The surface covered by this binder runs from a helix of the target, across the adjoining strands, to the loops beside them. The target is a bacterial UPF0033 domain-containing protein, and the binder is a 65-residue minibinder.

Target sequence: MKEAKTDYTIDYFLNLEGEPCPFPAMKTVDAYDDMKDGEVIEIISDCPQSINNIPVDAKNRHHEILLVEQNGPTFRYVIRK

Starting binder sequence: SKYDKAFEKGKEIAKKEGREDLIDEGKELIDAQEAAAKKHGEELPEEEVEEIAENTFEILIEQNN

Initially, the binder's second helix lay against target residues Asp46, Pro48, Ile51, Gln70, Pro73 and Phe75. Its third helix followed the target helix past Gln49 and Asn52 and reached Val68. All structures and binding outcomes described here were computed, and none was checked by experiment.

## Candidate 1: R19H

Binder Arg19, in a loop, had no lasting contact with the target. With histidine there, predicted binding was essentially unchanged, and the starting design remained the running best. His19 also failed to engage the target, which probably explains the indifference.

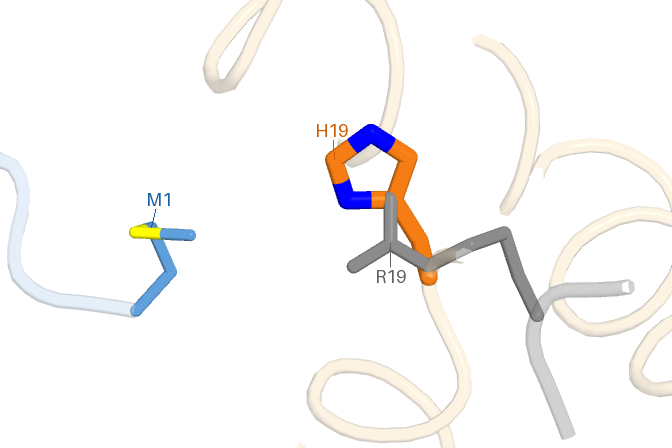
R19H with target Met1, showing the old side chain in gray, the new one in orange and the target in blue. Dashes in these pictures mark polar contacts in a single prediction; the text follows the consensus of the predictions, so the two can differ.

## Candidate 2: E48M

This edit replaced Glu48 of the binder's third helix, which hydrogen-bonded to target Gln49. Computed binding stayed level, and the edit was not kept. Met48 rested against Gln49 instead, so packing may have roughly compensated for the lost bond.

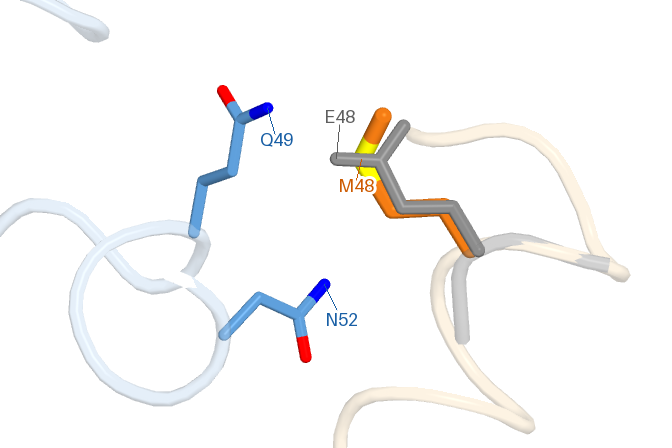
E48M beside target Gln49 and Asn52.

## Candidate 3: Q33N

Gln33, in the binder's second helix, touched target Ile51 and Phe75. Shortening it to asparagine made little difference to predicted binding, and glutamine was retained. Asn33 still reached Phe75 but not Ile51, suggesting that the latter contact contributed little.

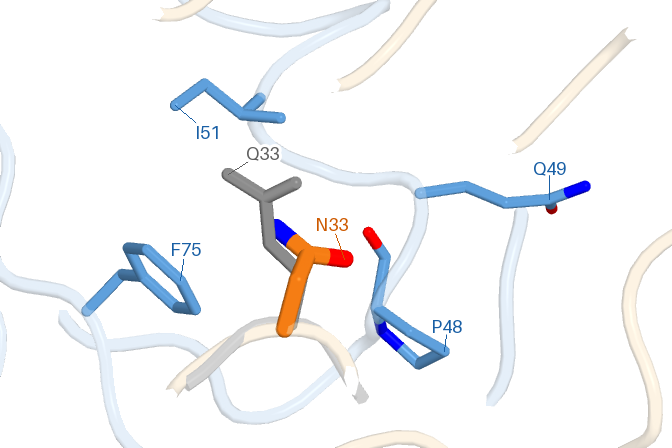
Q33N with target Pro48, Gln49, Ile51 and Phe75.

## Candidate 4: T56I/Q63N

In the binder's third helix, Thr56 only grazed target Ile51, and Gln63 hydrogen-bonded to the backbone of target Ile65. The candidate was predicted to bind far more tightly and became the running best.

Ile56 lay against target Phe75, while Asn63 bonded to the backbone of target Val68. Binder Gln33 and Glu42 also gained hydrogen bonds to the target backbone, at Pro73 and Cys21 respectively. A hydrophobic partner for the aromatic ring and a short amide beside the strand plausibly improved the fit, although neither edit was tested alone.

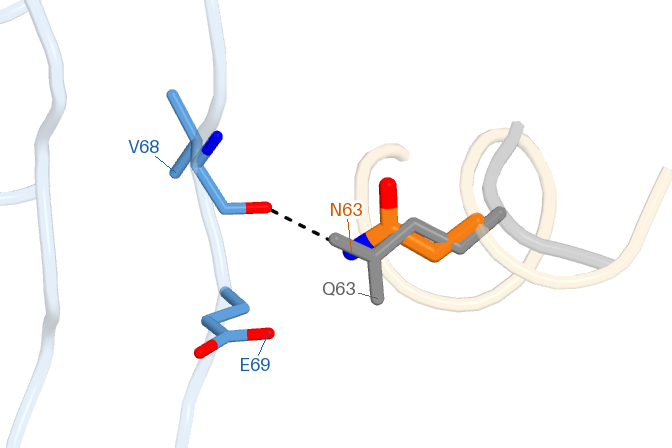
Q63N near target Val68 and Glu69, with the old binder superimposed on the new pose.

## Candidate 5: I52W

Binder Ile52, in the third helix, sat against target Pro48 and Ile51, and its backbone hydrogen-bonded to target Asn52. With tryptophan, computed binding went down, and the edit was dropped. Trp52 contacted target Gln49 and Asn52, and the binder shifted, losing hydrogen bonds to target Gln70 and Pro73. The indole was probably too bulky for the space isoleucine had occupied.

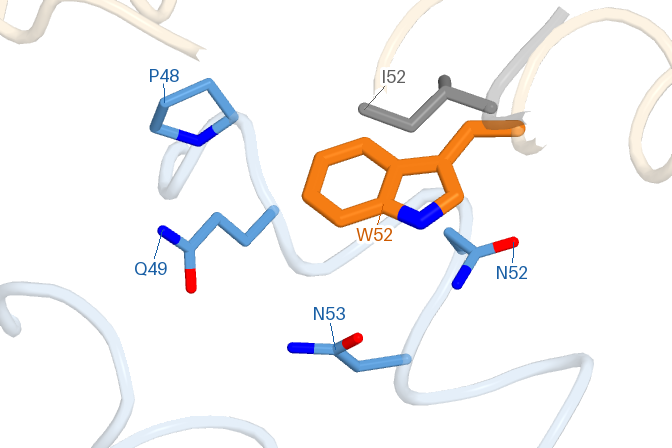
I52W with target Pro48, Gln49, Asn52 and Asn53, the old binder overlaid on the new pose.

## Candidate 6: I52F

The same isoleucine, nestled against target Pro48 and Ile51, was next changed to phenylalanine. This candidate was expected to be a weaker binder and was set aside. Phe52 reached target Ile51, Asn52 and Phe75 and kept its backbone bond, but it left Pro48, and the binder again moved. An aromatic ring apparently could not fit without disturbing contacts elsewhere.

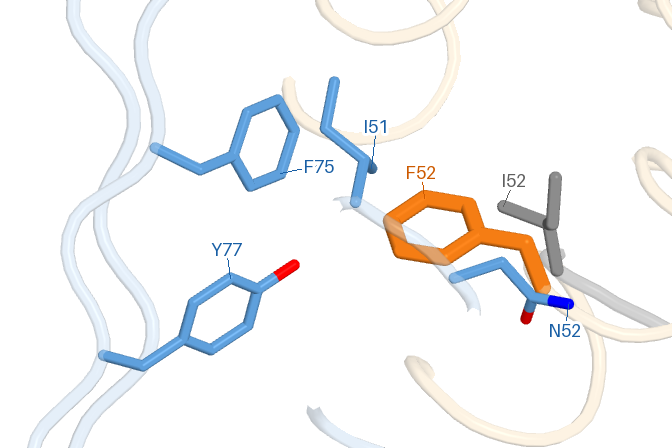
I52F with target Ile51, Asn52, Phe75 and Tyr77, the old binder overlaid on the new pose.

## Candidate 7: D31E/H40R

In the binder's second helix, Asp31 had no persistent target contact, whereas His40 touched target Gly18 and hydrogen-bonded to both the side chain and backbone of target Asp46. Predicted binding was much weaker, and neither edit was kept.

Glu31 remained unengaged. Arg40 formed a salt bridge with Asp46 and preserved the backbone bond, but lost Gly18. Charge pairing may have been a poor substitute for histidine's compact fit, though D31E could also have contributed.

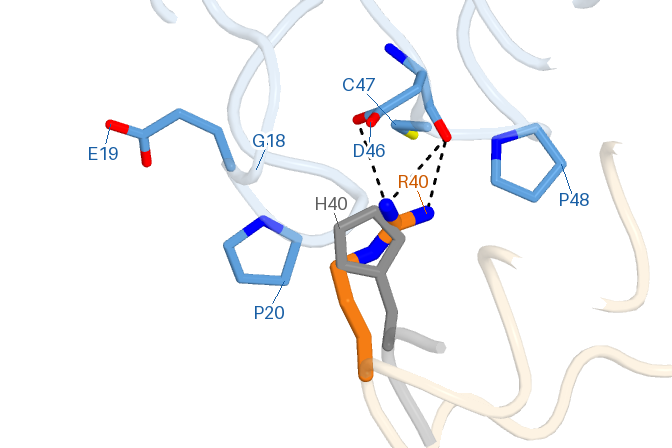
H40R among target Gly18, Glu19, Pro20, Asp46, Cys47 and Pro48.

## Candidate 8: L29S/A36L

Both edits fell in the binder's second helix, where Leu29 met target Gln70 through packing and a backbone hydrogen bond, and Ala36 touched target Pro48. Computed binding fell sharply, and the running best stood. No reliable pose emerged, so new contacts could not be assigned. Leucine may have crowded Pro48, but its effect was not separated from that of serine.

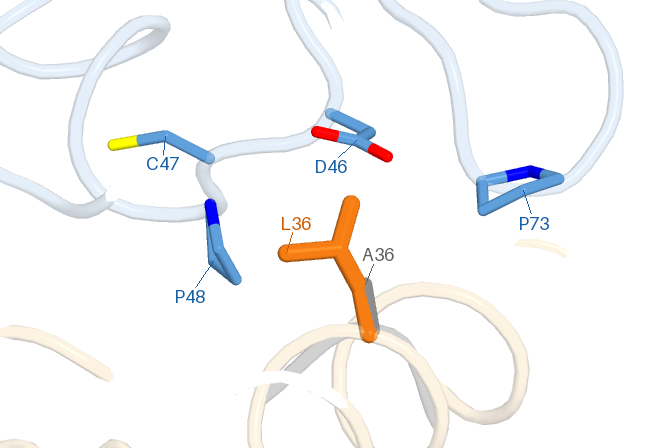
A36L with target Asp46, Cys47, Pro48 and Pro73, the variant placed on the earlier design's pose.

## Candidate 9: E51M

Glu51, in the binder's third helix, leaned on target Asn52. With methionine, predicted binding was stronger, and this became the running best. Met51 touched the same residue, and binder Glu48 gained packing against target Gln49. An uncharged, flexible side chain may cover Asn52 better, although the contacts changed too little to establish a reason.

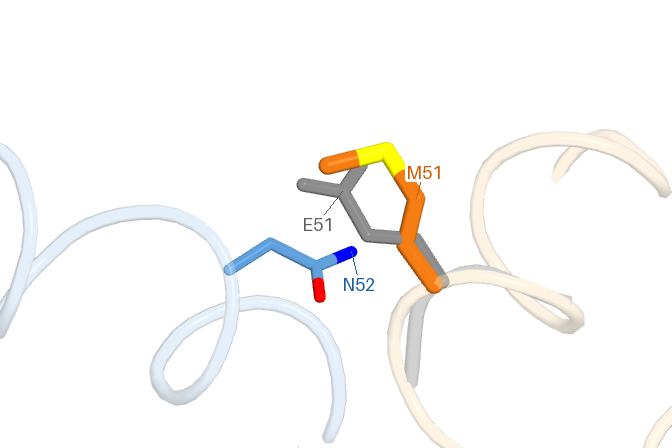
E51M beside target Asn52.

## Candidate 10: H40L/I59Y

Binder His40 engaged target Gly18 and Asp46, while Ile59, in the third helix, covered target Val68, Glu69 and Phe75. The candidate was predicted to bind far more weakly and was discarded. It could not be placed on the target with confidence. Leucine cannot reproduce histidine's side-chain hydrogen bonds, and tyrosine may have been too large against the strands; either could have been responsible.

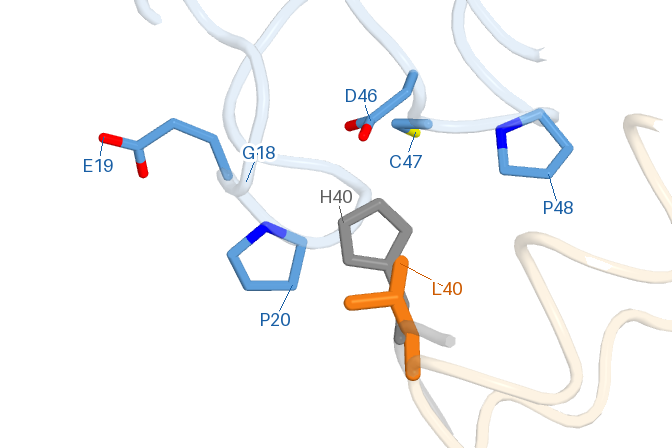
H40L near target Gly18, Pro20 and Asp46, the variant placed on the earlier design's pose.

## Candidate 11: L29N/N65Q

Binder Leu29 contacted target Gln70, and Asn65, at the binder's C terminus, touched target Lys2. Computed binding went up, and both edits entered the running best. Asn29 kept the packing and backbone hydrogen bond with Gln70, whereas Gln65 had no stable target contact. An amide might suit the polar Gln70 better than leucine did, but the contacts neither explained the gain nor showed which edit produced it.

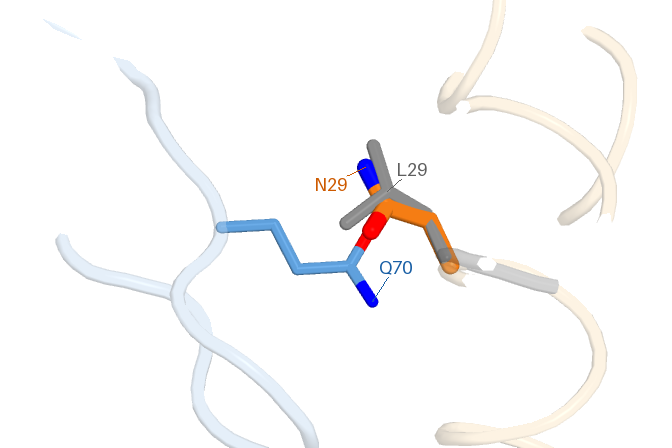
L29N beside target Gln70.

## Candidate 12: M51Y/N55Y

In the binder's third helix, Met51 lay on target Asn52, and Asn55 hydrogen-bonded to that residue and to the backbone of target Ile51. The double tyrosine candidate was expected to be a much weaker binder and was not pursued.

Tyr51 still touched Asn52. Tyr55 spread over target Ile51, Pro55, Val68 and Phe75 without the former hydrogen bonds, and binder Glu42 lost its bond to target Cys21. Broader packing perhaps failed to replace specific polar pairing, although the edits were not separated.

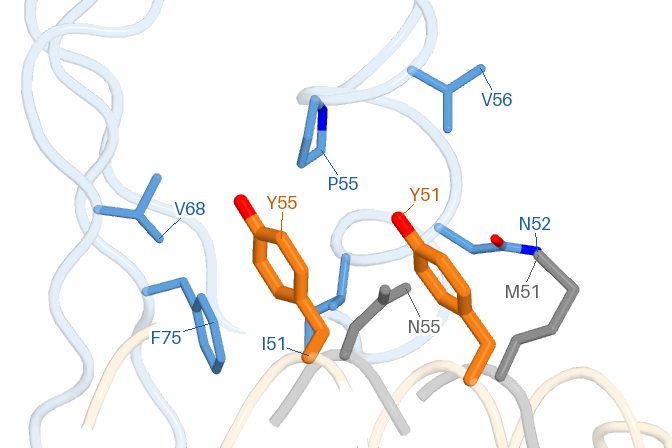
M51Y/N55Y with target Ile51, Asn52, Pro55, Val56, Val68 and Phe75.

## Candidate 13: I59V

Binder Ile59, which spanned target Val68, Glu69 and Phe75, was trimmed to valine. Predicted binding held about steady, and isoleucine stayed in the running best. Val59 touched only Val68, suggesting that a smaller branched hydrophobic residue sufficed here.

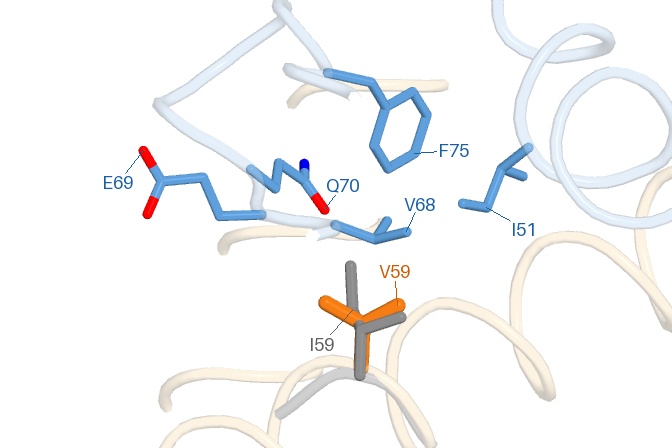
I59V with target Ile51, Val68, Glu69, Gln70 and Phe75.

## Candidate 14: E48D/I52N

Binder Glu48 hydrogen-bonded to target Gln49 and, through its backbone, to target Asn52, while binder Ile52 fitted against target Pro48 and Ile51. Computed binding dropped steeply, and both edits were rejected.

Asp48 kept the bond to Gln49, and the new asparagine touched target Ile51 and Asn52 but not Pro48. Both positions lost their backbone bonds to target Asn52. Placing a polar amide on a hydrophobic patch was a likely cost, though the shorter acid may also have mattered.

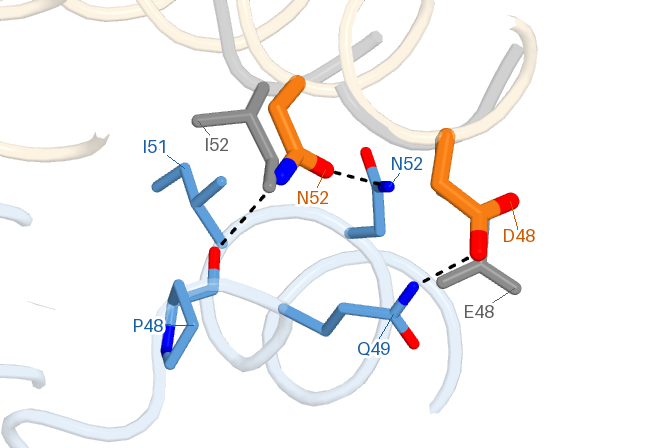
E48D/I52N with target Pro48, Gln49, Ile51 and Asn52.

## Candidate 15: N55L

Binder Asn55, hydrogen-bonded to target Asn52 and the Ile51 backbone, was changed on its own to leucine. Predicted binding was far weaker, leaving the running best unchanged. The model settled on no dependable pose. Leucine is similar in size but lacks the amide, so the hydrogen bonds were probably important, consistent with candidate 12.

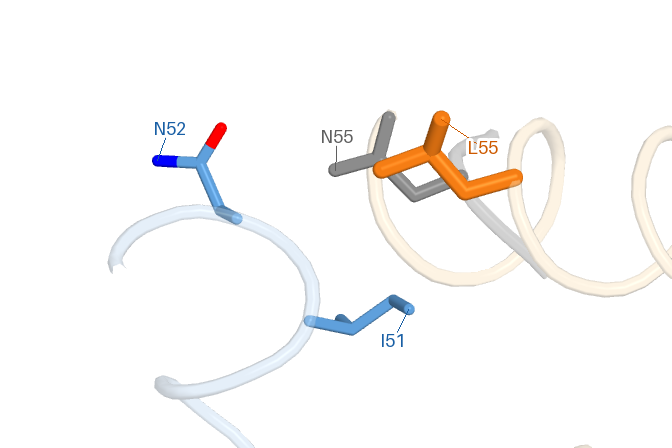
N55L beside target Ile51 and Asn52.

## Candidate 16: I52H

Histidine replaced binder Ile52 at its contact with target Pro48 and Ile51. This candidate was predicted to bind much more weakly and was not carried forward. Its position on the target was too uncertain to define contacts. Being both aromatic and polar, histidine may have combined the drawbacks of the earlier replacements.

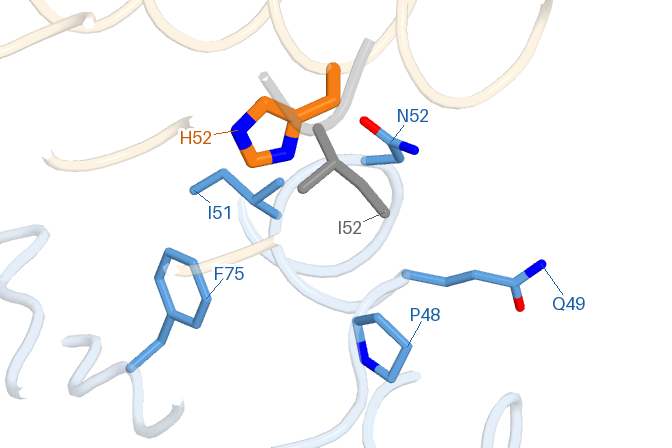
I52H with target Pro48, Gln49, Ile51, Asn52 and Phe75.

## Candidate 17: Q33F/H40F

Binder Gln33 touched target Pro48 and Phe75 and bonded to the Pro73 backbone, while binder His40 lay against target Gly18 and Pro20 and bonded to Asp46. Computed binding went down greatly, and the pair was dropped. No trustworthy pose was obtained. Phenylalanine could not supply the side-chain hydrogen bonds at either site, a plausible cause that could not be pinned on one edit.

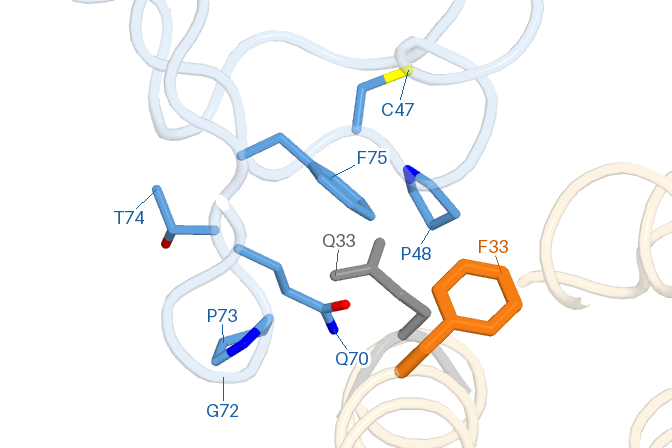
Q33F near target Pro48, Gln70, Pro73 and Phe75.

## The final design and the target's preferences

The overall best was candidate 11, carrying L29N/E51M/T56I/Q63N/N65Q. Its interface was confidently modelled, and it was predicted to bind far more tightly than the starting design.

Final binder sequence: SKYDKAFEKGKEIAKKEGREDLIDEGKENIDAQEAAAKKHGEELPEEEVEMIAENIFEILIENNQ

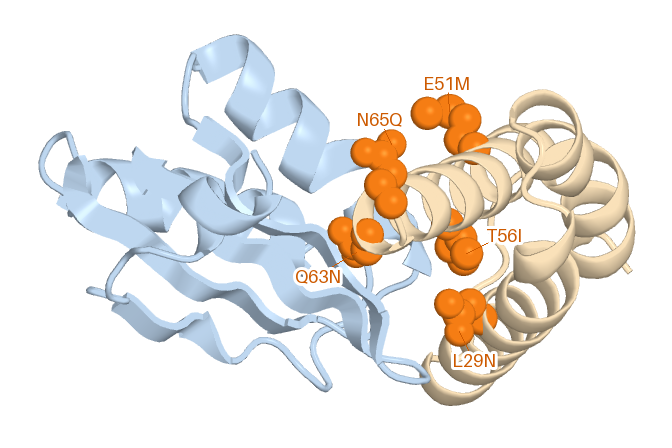
The final complex, with the target in pale blue, the binder in pale orange and side chains that differ from the start as orange spheres.

The predictions favored aliphatic side chains along the binder's third helix: Ile52 against target Pro48 and Ile51, Ile56 against target Phe75, and isoleucine or valine at position 59 against target Val68. At binder position 51, beside target Asn52, methionine was preferred to glutamate.

Around this core, they favored polar residues able to hydrogen-bond to the target backbone. The clearest case was binder Asn55, which paired with the target's Ile51 backbone and Asn52. Binder His40 at target Asp46, Asn63 at target Val68 and Gln33 at target Pro73 followed the same pattern, although their support, like that for binder Ile56 and Asn29, came from paired edits. Binder positions 19, 33 and 48 tolerated the single edits tried on the starting design.

The predictions disfavored aromatic or polar residues at binder position 52 and loss of the amide at position 55. Less certainly, they also argued against replacing binder His40 or enlarging binder Ala36.